Designing a minibinder for a greasy patch ringed with charge

A greasy patch ringed with charged residues poses two problems at once. A binder has to cover the nonpolar middle with side chains of the right shape, and it has to meet each part of the rim with a compatible charge. The site here, on a bacterial DUF3848 domain-containing protein, was acidic along one side and basic along another, and its partner was a helical minibinder of 87 residues. All structures and binding effects described here came from computation, and none was measured.

The target sequence was: MCSNETKTEKAGEEMAHKLKTIRADMLMLQYQLERELIRYVKRYLAQPRTTLITEDEQFVFMCELYDYVENTEFSPEMVSSLMKTKNVLELSWDMWIDDGFLEDGEDSIKKVAELLQKGKI

The starting binder was: MREEELEEIRRKVRRNKATLRILRIFLRRVERHGSIPEEDIQVVIDLYDRFVDPEEFENPKENPPESLSNQREQLMEVIERLEERLQ

Structure prediction before any mutation:
């Protein structure tokens, strides 16, 4: 009698803990990206106005990618991979610039996650 | 000529959207924490100055694209909320 109720209660507690951990990781990723974005914006605005034109595209790209992440559910594996670095948005920009087969920030961040998972970056 | 003008409008729309995103991040921080660092207040001012083009404000086109008009409205709303909360 006691063992069956204990197993059900333990399974429910493990499920709730697992879901809380997944949500917390995604929130932590979003916070980490927000910090990266603000750090970049401070550097961007400190530059001479004539220099801003080429990095205006990077500013736009990183903001659009941040918005994408905020509105998208990533797998736990992808979140774990992306949290291995503090420069996810900047790496995604660099990847997009360097790889002619990537179409947008969505493709770029997926590629960054893949490379981080494989330890290639 | 006309293609260059269309591309300039597209860049403005995307830049305005990005600027609004950053301003909304700061608004969210003020709403959650009651304040933002003093150095970040200057970032808000700098972003607003880049967003608002004095020539466009004083000499608006007779028939501006709807997207630019909507962004101007959204900018004014976000700035008003930021000013209210940062006072």
């Amino acid at each position: 009698m006691c063992s069956n109720e204990t197993k059900t209660e333990k399974a429910g507690e493990e499920m709730a803990h697992k879901l809380k951990t997944i949500r917390a990781d995604m929130l932590m990723l979003q916070y980490q990206l927000e910090r990266e974005l603000i750090r970049y914006v401070k550097r961007y605005l400190a530059q001479p106005r004539t220099t801003l034109i080429t990095e205006d595209e990077q500013f736009v790209f990183m903001c659009e990618l941040y918005d994408y992440v905020e509105n998208t559910e990533f797998s736990p594996e992808m979140v774990s991979s992306l949290m291995k670095t503090k420069n996810v948005l900047e790496l995604s920009w660099d990847m997009w610039i360097d790889d002619g087969f990537l179409e947008d920030g969505e493709d770029s961040i997926k590629k960054v996650a893949e490379l981080l998972q494989k330890g290639k970056i | 000529m006309r293609e260059e003008e269309l591309e300039e409008i597209r860049r403005k729309v995307r830049r305005n959207k990005a600027t609004l995103r950053i301003l909304r991040i700061f608004l969210r921080r003020v709403e959650r924490h009651g304040s933002i660092p003093e150095e970040d207040i200057q970032v808000v001012i700098d972003l607003y100055d880049r967003f608002v083009d004095p020539e466009e404000f004083e000499n608006p086109k007779e028939n501006p694209p709807e997207s630019l008009s909507n962004q101007r409205e959204q900018l004014m709303e976000v700035i008003e909320r930021l000013e209210e909360r940062l006072q």

The binder's first helix laid Ala18, Ile22, Ile25 and Phe26 across a target patch that included Leu37, Ile38, Val41, Phe59, Val60, Cys63 and Tyr66. Arginines on that helix paired with the target's Glu34, Asp56, Glu64, Asp67 and Glu70, while the second helix met target Lys42, Leu45 and Leu52. Each variant carried two binder mutations and was compared with the parent sequence, meaning the best design up to that point.

The first variant changed isoleucine 22 to histidine and leucine 47 to asparagine, and it was far less likely to bind, by the model. Ile22 had nestled among target Leu37, Val41, Phe59 and Cys63, and Leu47 had rested on target Leu45. No reliable binding arrangement emerged, probably because polar side chains are costly to bury against a surface that offers few hydrogen bonds.

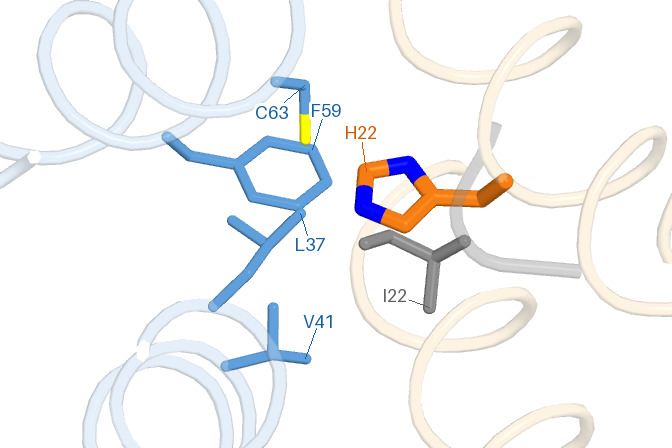
Isoleucine 22 to histidine is overlaid on the parent's pose, with the old side chain gray, the new one orange, and target Leu37, Val41, Phe59 and Cys63 blue. Throughout, dashed lines are the polar contacts of just the one model drawn; a bond that most other predictions lack is treated as absent in the text.

With alanine 18 to leucine and isoleucine 25 to lysine, the modelled interface deteriorated sharply. Ala18 had fitted against target Phe59, Val60 and Cys63, and Ile25 against target Glu34 and Tyr66. The binder's placement became uncertain, so crowding by the leucine and poorer packing by the lysine were only plausible explanations.

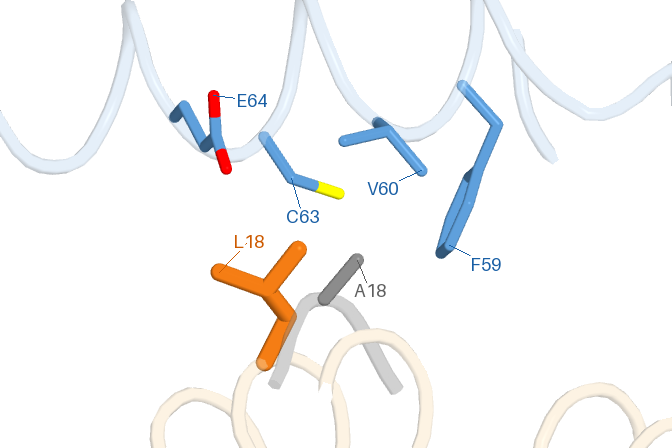
Alanine 18 to leucine is shown with target Phe59, Val60, Cys63 and Glu64.

Changing arginine 15 to lysine and phenylalanine 26 to leucine left predicted binding about the same. Lys15 preserved the salt bridge to target Asp56, and Leu26 still lay against target Ile38. Both positions seemed to accept a substitute of similar chemistry, but neither mutation was kept.

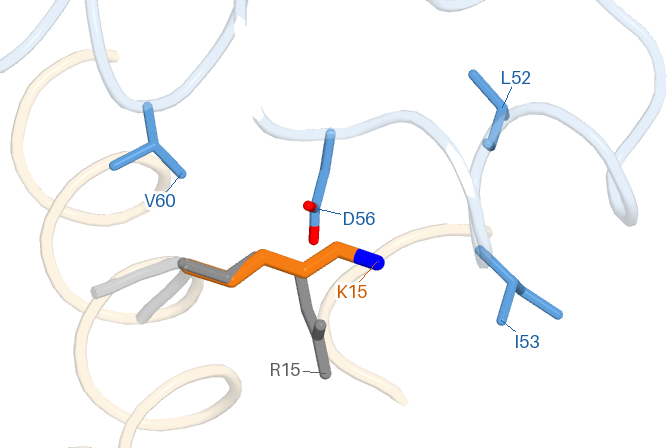
Arginine 15 to lysine appears beside target Leu52, Ile53, Asp56 and Val60.

Arginine 15 to methionine, paired with leucine 47 to serine, made binding much less likely in the model. Methionine had no charge to offer target Asp56, and serine was a small, polar replacement for the leucine that had covered target Leu45. Either loss could explain why the binder no longer docked convincingly.

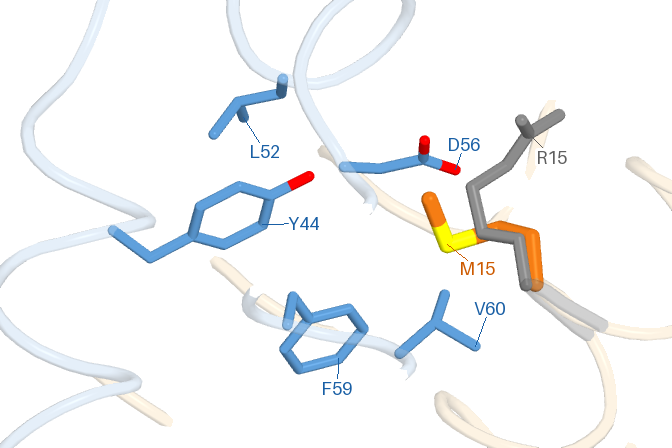
Arginine 15 to methionine is drawn with target Tyr44, Leu52, Asp56, Phe59 and Val60.

When arginine 15 to lysine came with aspartate 40 to serine, the modelled interface deteriorated. Lys15 again paired with target Asp56, but Ser40, on the second helix, gave up the salt bridge to target Lys42 and found no lasting partner. Since the lysine had been tolerated earlier, the missing acid was the likelier cause.

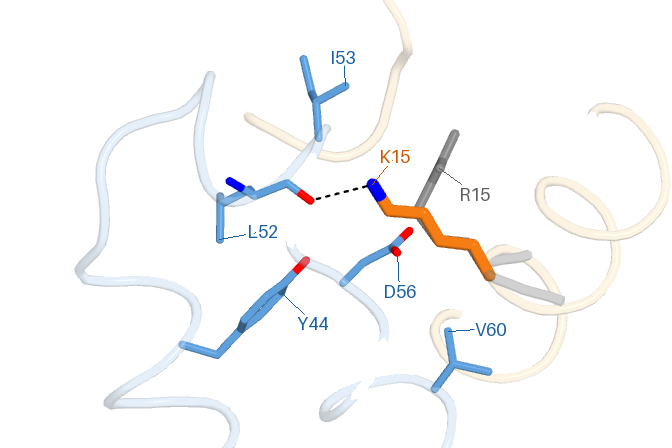
Arginine 15 to lysine is seen among target Tyr44, Leu52, Ile53, Asp56 and Val60.

The variant with arginine 14 to isoleucine and isoleucine 25 to leucine was less likely to bind, by the model. Ile14 still touched target Val60, and Leu25 still met target Glu34 and Tyr66, but the salt bridge from position 14 to target Glu64 was gone. Packing alone may have been too little at this acidic edge, although leucine's different shape could also have mattered.

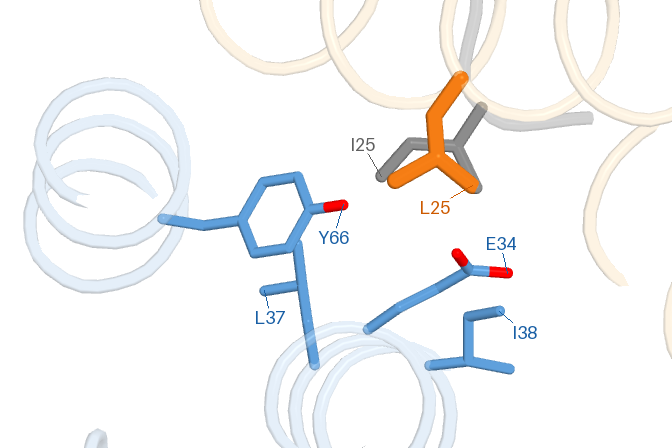
Isoleucine 25 to leucine is shown against target Glu34, Leu37, Ile38 and Tyr66.

Next came lysine 12 to arginine and aspartate 53 to asparagine, and the modelled interface improved. Neither position, on the first and second helices respectively, held a stable contact with the target before or after. Binder Arg11, however, gained a hydrogen bond to the backbone of target Ile53, so the benefit may have been indirect. Both mutations entered the parent sequence.

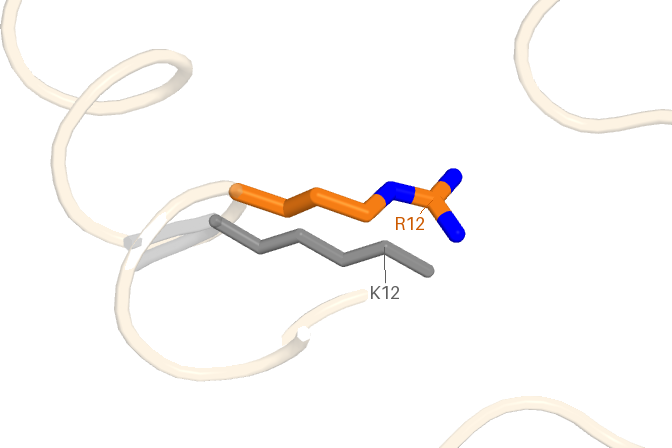
Lysine 12 to arginine is shown with no target residue near enough to draw.

Lysine 61 to glutamine and asparagine 70 to aspartate made the design far less likely to bind, by the model. These positions, in a loop and the third helix, had no persistent target partners, and a new contact between binder Arg50 and target Leu45 did not explain the decline. Both mutations made the binder more negative, which might have been unfavorable near an acidic target.

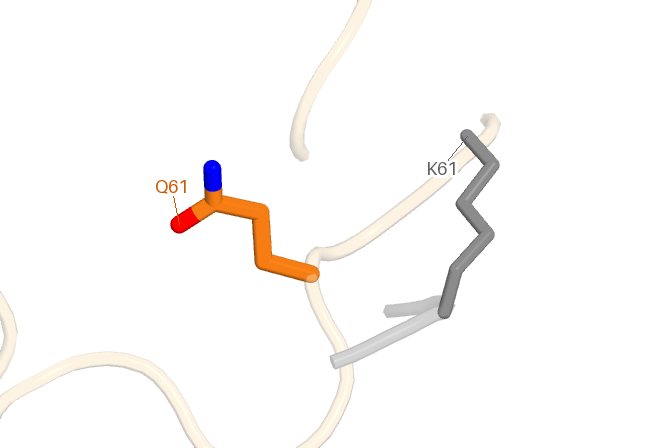
Lysine 61 to glutamine is shown with the parent overlaid on the variant's pose and no target residue in range.

After asparagine 16 to tyrosine and glutamate 62 to glycine, the modelled interface deteriorated greatly. Neither position engaged the target directly, yet binder Arg11 lost its hydrogen bond to target Ile53, and binder Arg15 came away from target Phe59. A bulky ring on the first helix or a more flexible loop may have shifted the binder.

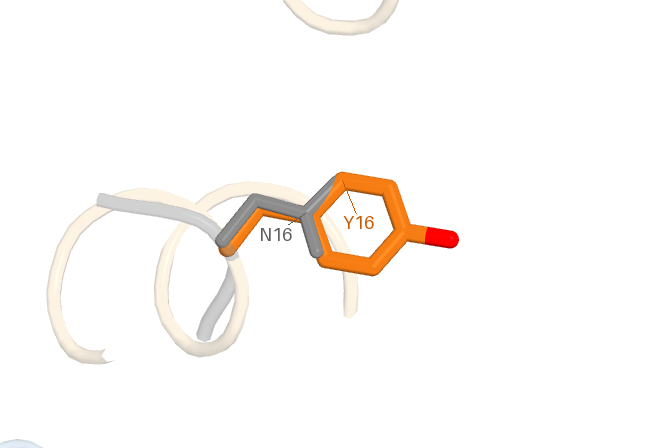
Asparagine 16 to tyrosine appears without target residues, as none lay close by.

The model rated glutamate 39 to lysine with valine 43 to threonine as much less likely to bind. Both second-helix residues had leaned on target Lys42, with Glu39 also forming a salt bridge. Lys39 now put a positive charge beside that lysine, and Thr43 only grazed target Val41, Lys42 and Leu45. Repulsion and looser packing probably both contributed.

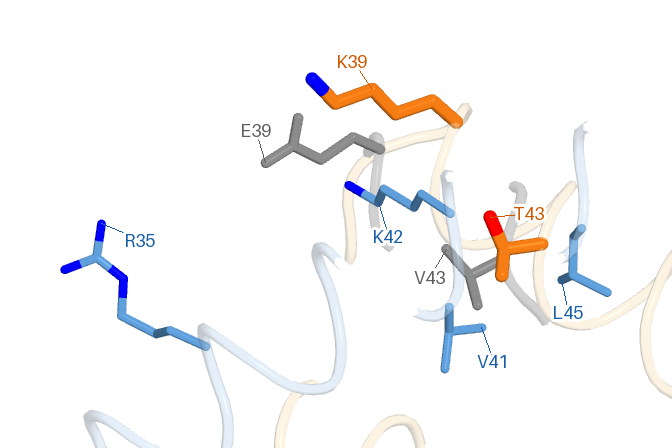
Valine 43 to threonine and glutamate 39 to lysine are drawn with target Arg35, Val41, Lys42 and Leu45.

With arginine 15 to histidine and glutamate 39 to glutamine, the modelled interface deteriorated. Salt bridges gave way to hydrogen bonds, from His15 to target Asp56 and from the backbone of Gln39 to target Lys42. Binder Arg11 and Phe51 lost contacts as well, so the cost may have reached beyond the charge pairs.

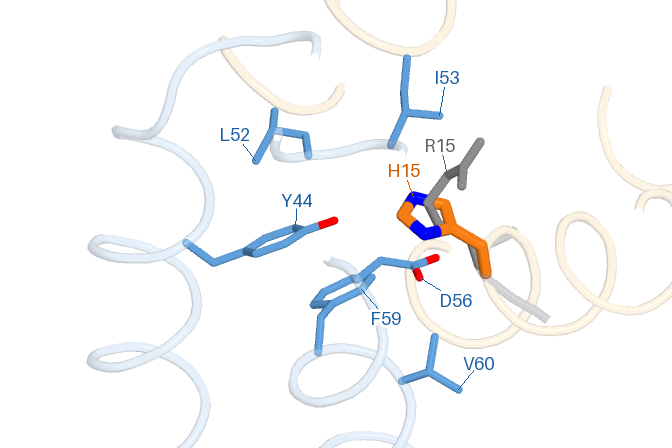
Arginine 15 to histidine is shown among target Tyr44, Leu52, Ile53, Asp56, Phe59 and Val60.

Threonine 19 to alanine and tyrosine 48 to glutamate gave a design more likely to bind, by the model. Position 19 only brushed target Phe59 in either form, and position 48 had no regular partner. Nearby, binder Asp46 and Arg50 settled against target Leu45, and binder Asp49 paired with target Arg49. In exchange, binder Glu39 lost its salt bridge and binder Phe51 left target Tyr44 and Leu52. The second helix had apparently adjusted its fit, and both mutations joined the parent sequence.

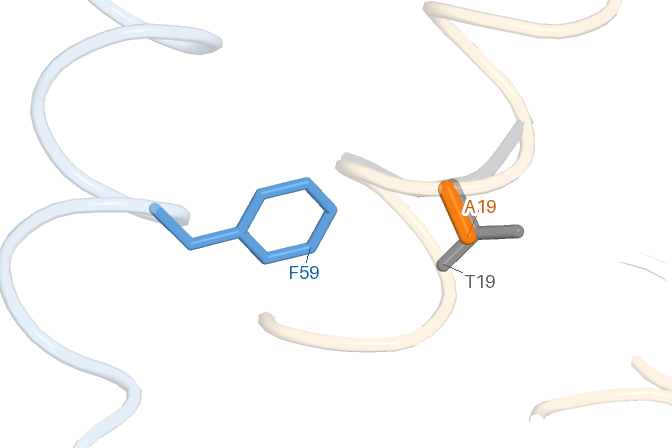
Threonine 19 to alanine appears next to target Phe59.

The modelled interface held level with arginine 29 to lysine and aspartate 49 to glutamate. Lys29 kept the salt bridge to target Glu34, though it sat near the positive target Arg35, while Glu49 scarcely reached target Arg49. The recently gained salt bridge at position 49 therefore looked dispensable. The parent sequence stayed as it was.

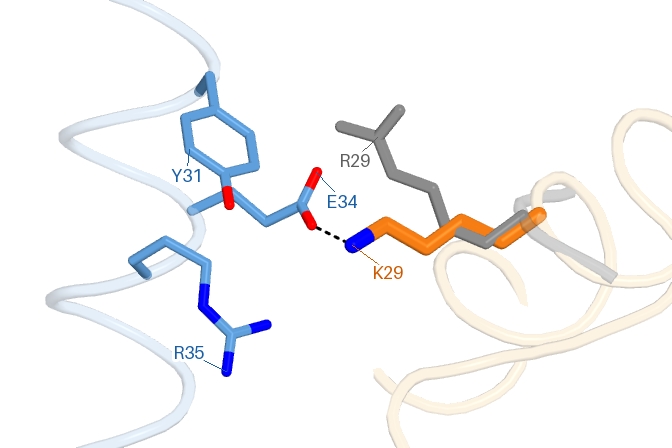
Arginine 29 to lysine is drawn beside target Tyr31, Glu34 and Arg35.

Arginine 11 to methionine and proline 37 to lysine lowered the predicted likelihood of binding. Arg11 had hydrogen-bonded to the backbone of target Ile53 and Thr54 and paired with target Asp56, whereas Met11 simply rested on target Glu57 and Val60. In the loop, Lys37 lost proline's faint touch on target Arg35, which also parted from binder Asp40. The missing polar contacts offered a reasonable explanation.

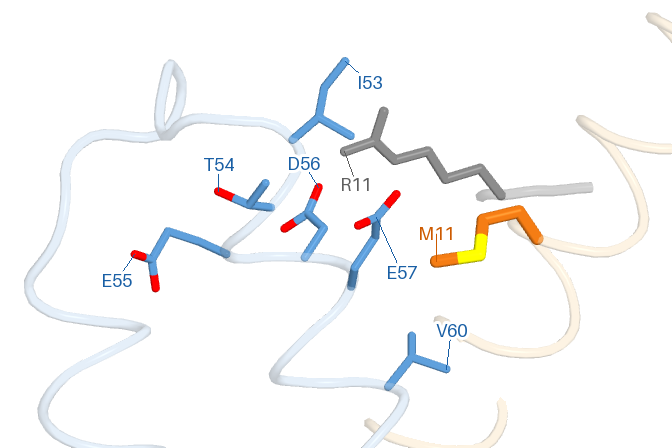
Arginine 11 to methionine is shown with target Ile53, Thr54, Glu55, Asp56, Glu57 and Val60.

Combining arginine 11 to asparagine with alanine 18 to valine caused the modelled interface to deteriorate severely, and no dependable complex was predicted. Asparagine lacked the reach and charge that Arg11 had used at target Asp56. Branched valine may also have been too wide for alanine's place against target Phe59, Val60 and Cys63.

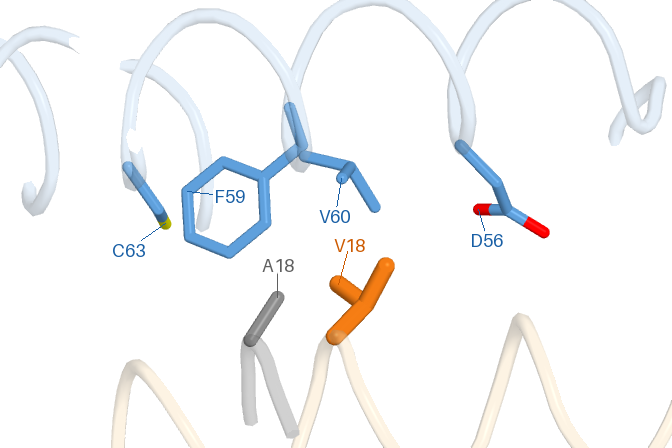
Alanine 18 to valine is seen against target Asp56, Phe59, Val60 and Cys63.

A variant carrying arginine 14 to threonine and arginine 29 to glutamate was far less likely to bind, by the model. The arginines had paired with target Glu64 and Glu34, respectively. Removing one positive charge and reversing the other probably undermined the match to the acidic rim, though the binder could not be placed well enough to trace new contacts.

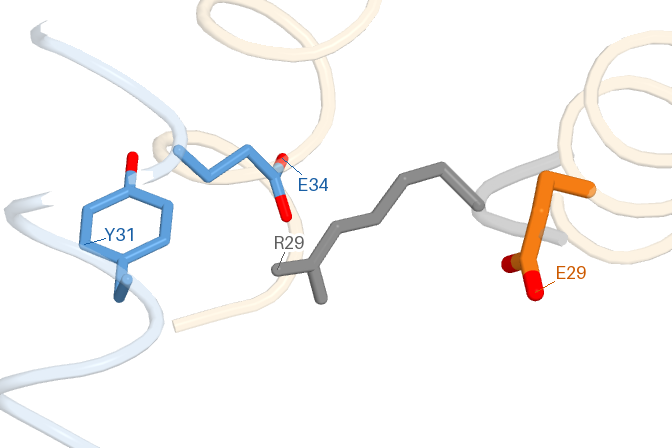
Arginine 29 to glutamate is overlaid on the parent's pose near target Tyr31 and Glu34.

The modelled interface deteriorated steeply with arginine 15 to histidine and isoleucine 25 to phenylalanine. His15 made a hydrogen bond to target Tyr44 but lost the salt bridge to target Asp56 and the contact with target Ile53. Phe25 kept isoleucine's neighbors, target Glu34 and Tyr66. The lost charge was a plausible cause, perhaps compounded by the larger ring.

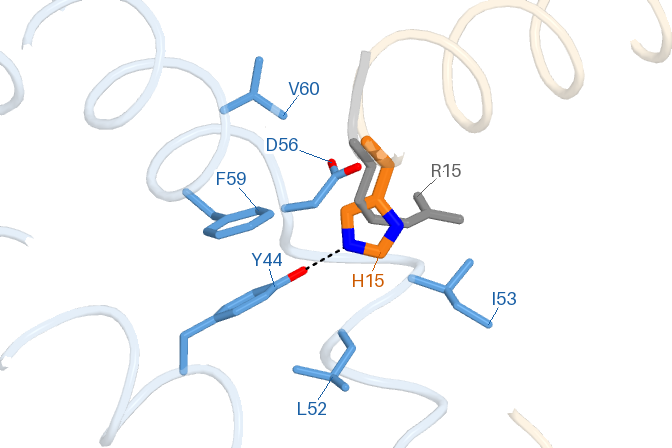
Arginine 15 to histidine appears with target Tyr44, Leu52, Ile53, Asp56, Phe59 and Val60.

Alanine 18 to serine and arginine 50 to phenylalanine made little difference to predicted binding and were not carried forward. Ser18 still fitted against target Phe59 and Cys63, consistent with a need for small size. Phe50 lay on target Leu52 and Ile53, giving up hydrogen bonds to the target backbone but also removing a positive charge near target Arg49. Those effects may have cancelled.

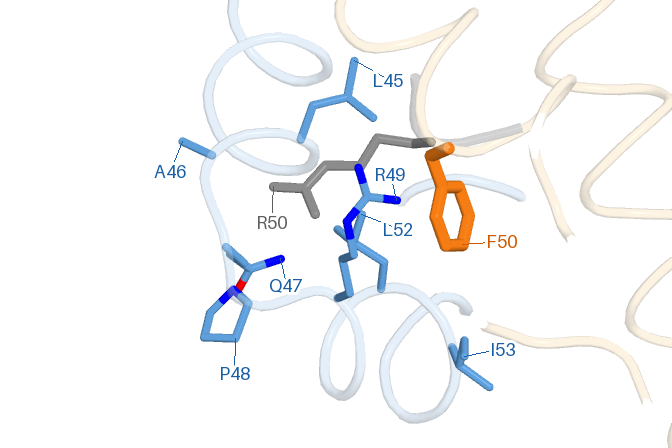
Arginine 50 to phenylalanine is drawn with target Leu45 through Arg49, Leu52 and Ile53.

With phenylalanine 26 to leucine and arginine 29 to glutamine, the design was about as likely to bind as its parent, by the model. Leu26 again covered target Ile38, and Gln29 replaced the salt bridge to target Glu34 with a hydrogen bond. Binder Arg28 picked up that salt bridge, which may have compensated. Neither mutation was adopted.

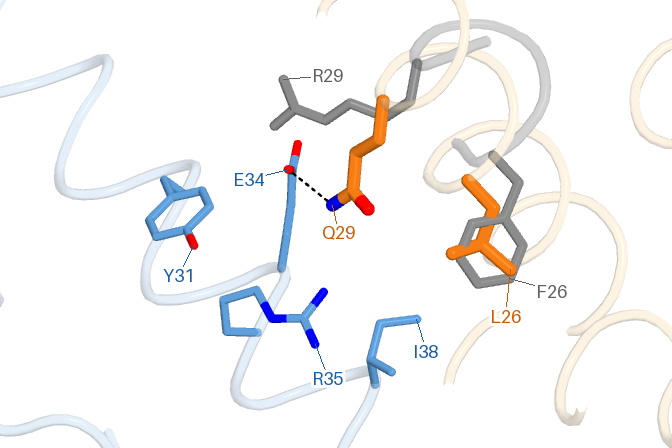
Arginine 29 to glutamine and phenylalanine 26 to leucine are shown with target Tyr31, Glu34, Arg35 and Ile38.

The best design overall combined lysine 12 to arginine, threonine 19 to alanine, tyrosine 48 to glutamate and aspartate 53 to asparagine. It had a confidently predicted interface and was far more likely to bind than the starting design, by the model, even though none of the four positions did more than skim the target.

Its sequence was: MREEELEEIRRRVRRNKAALRILRIFLRRVERHGSIPEEDIQVVIDLEDRFVNPEEFENPKENPPESLSNQREQLMEVIERLEERLQ

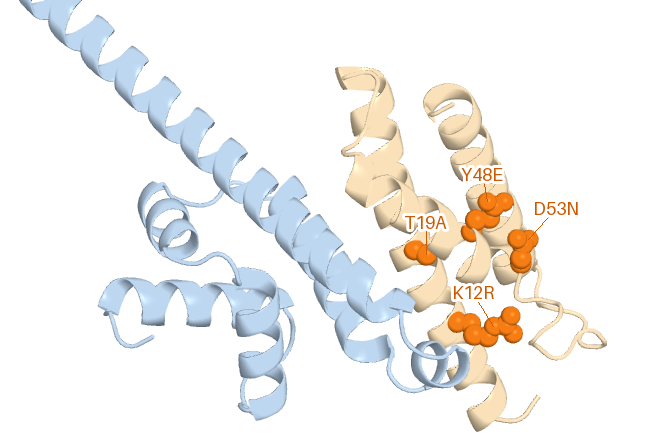
The final complex is shown with the target pale blue, the binder pale orange and the mutated side chains as orange spheres.

Because mutations came in pairs, the lessons for single positions remained inferences. At the center, the predictions favored a nonpolar binder face built from Ile22, Ile25, Val43 and Leu47, with phenylalanine or leucine at position 26. They also favored a small residue at position 18, where alanine or serine fitted and variants containing valine or leucine fared much worse.

Around that center, the predictions favored positive side chains at binder positions 11, 14 and 15, facing target Asp56 and Glu64, and acidic ones at 39 and 40, near target Arg35 and Lys42. Binder position 29 accepted arginine, lysine or glutamine, each able to donate a hydrogen bond to target Glu34. The changes to avoid were polar replacements for the large core residues, extra bulk at position 18, and reversed or uncompensated losses of charge at the rim. Positions outside the contact surface deserved care too, since mutations there moved predicted binding in both directions.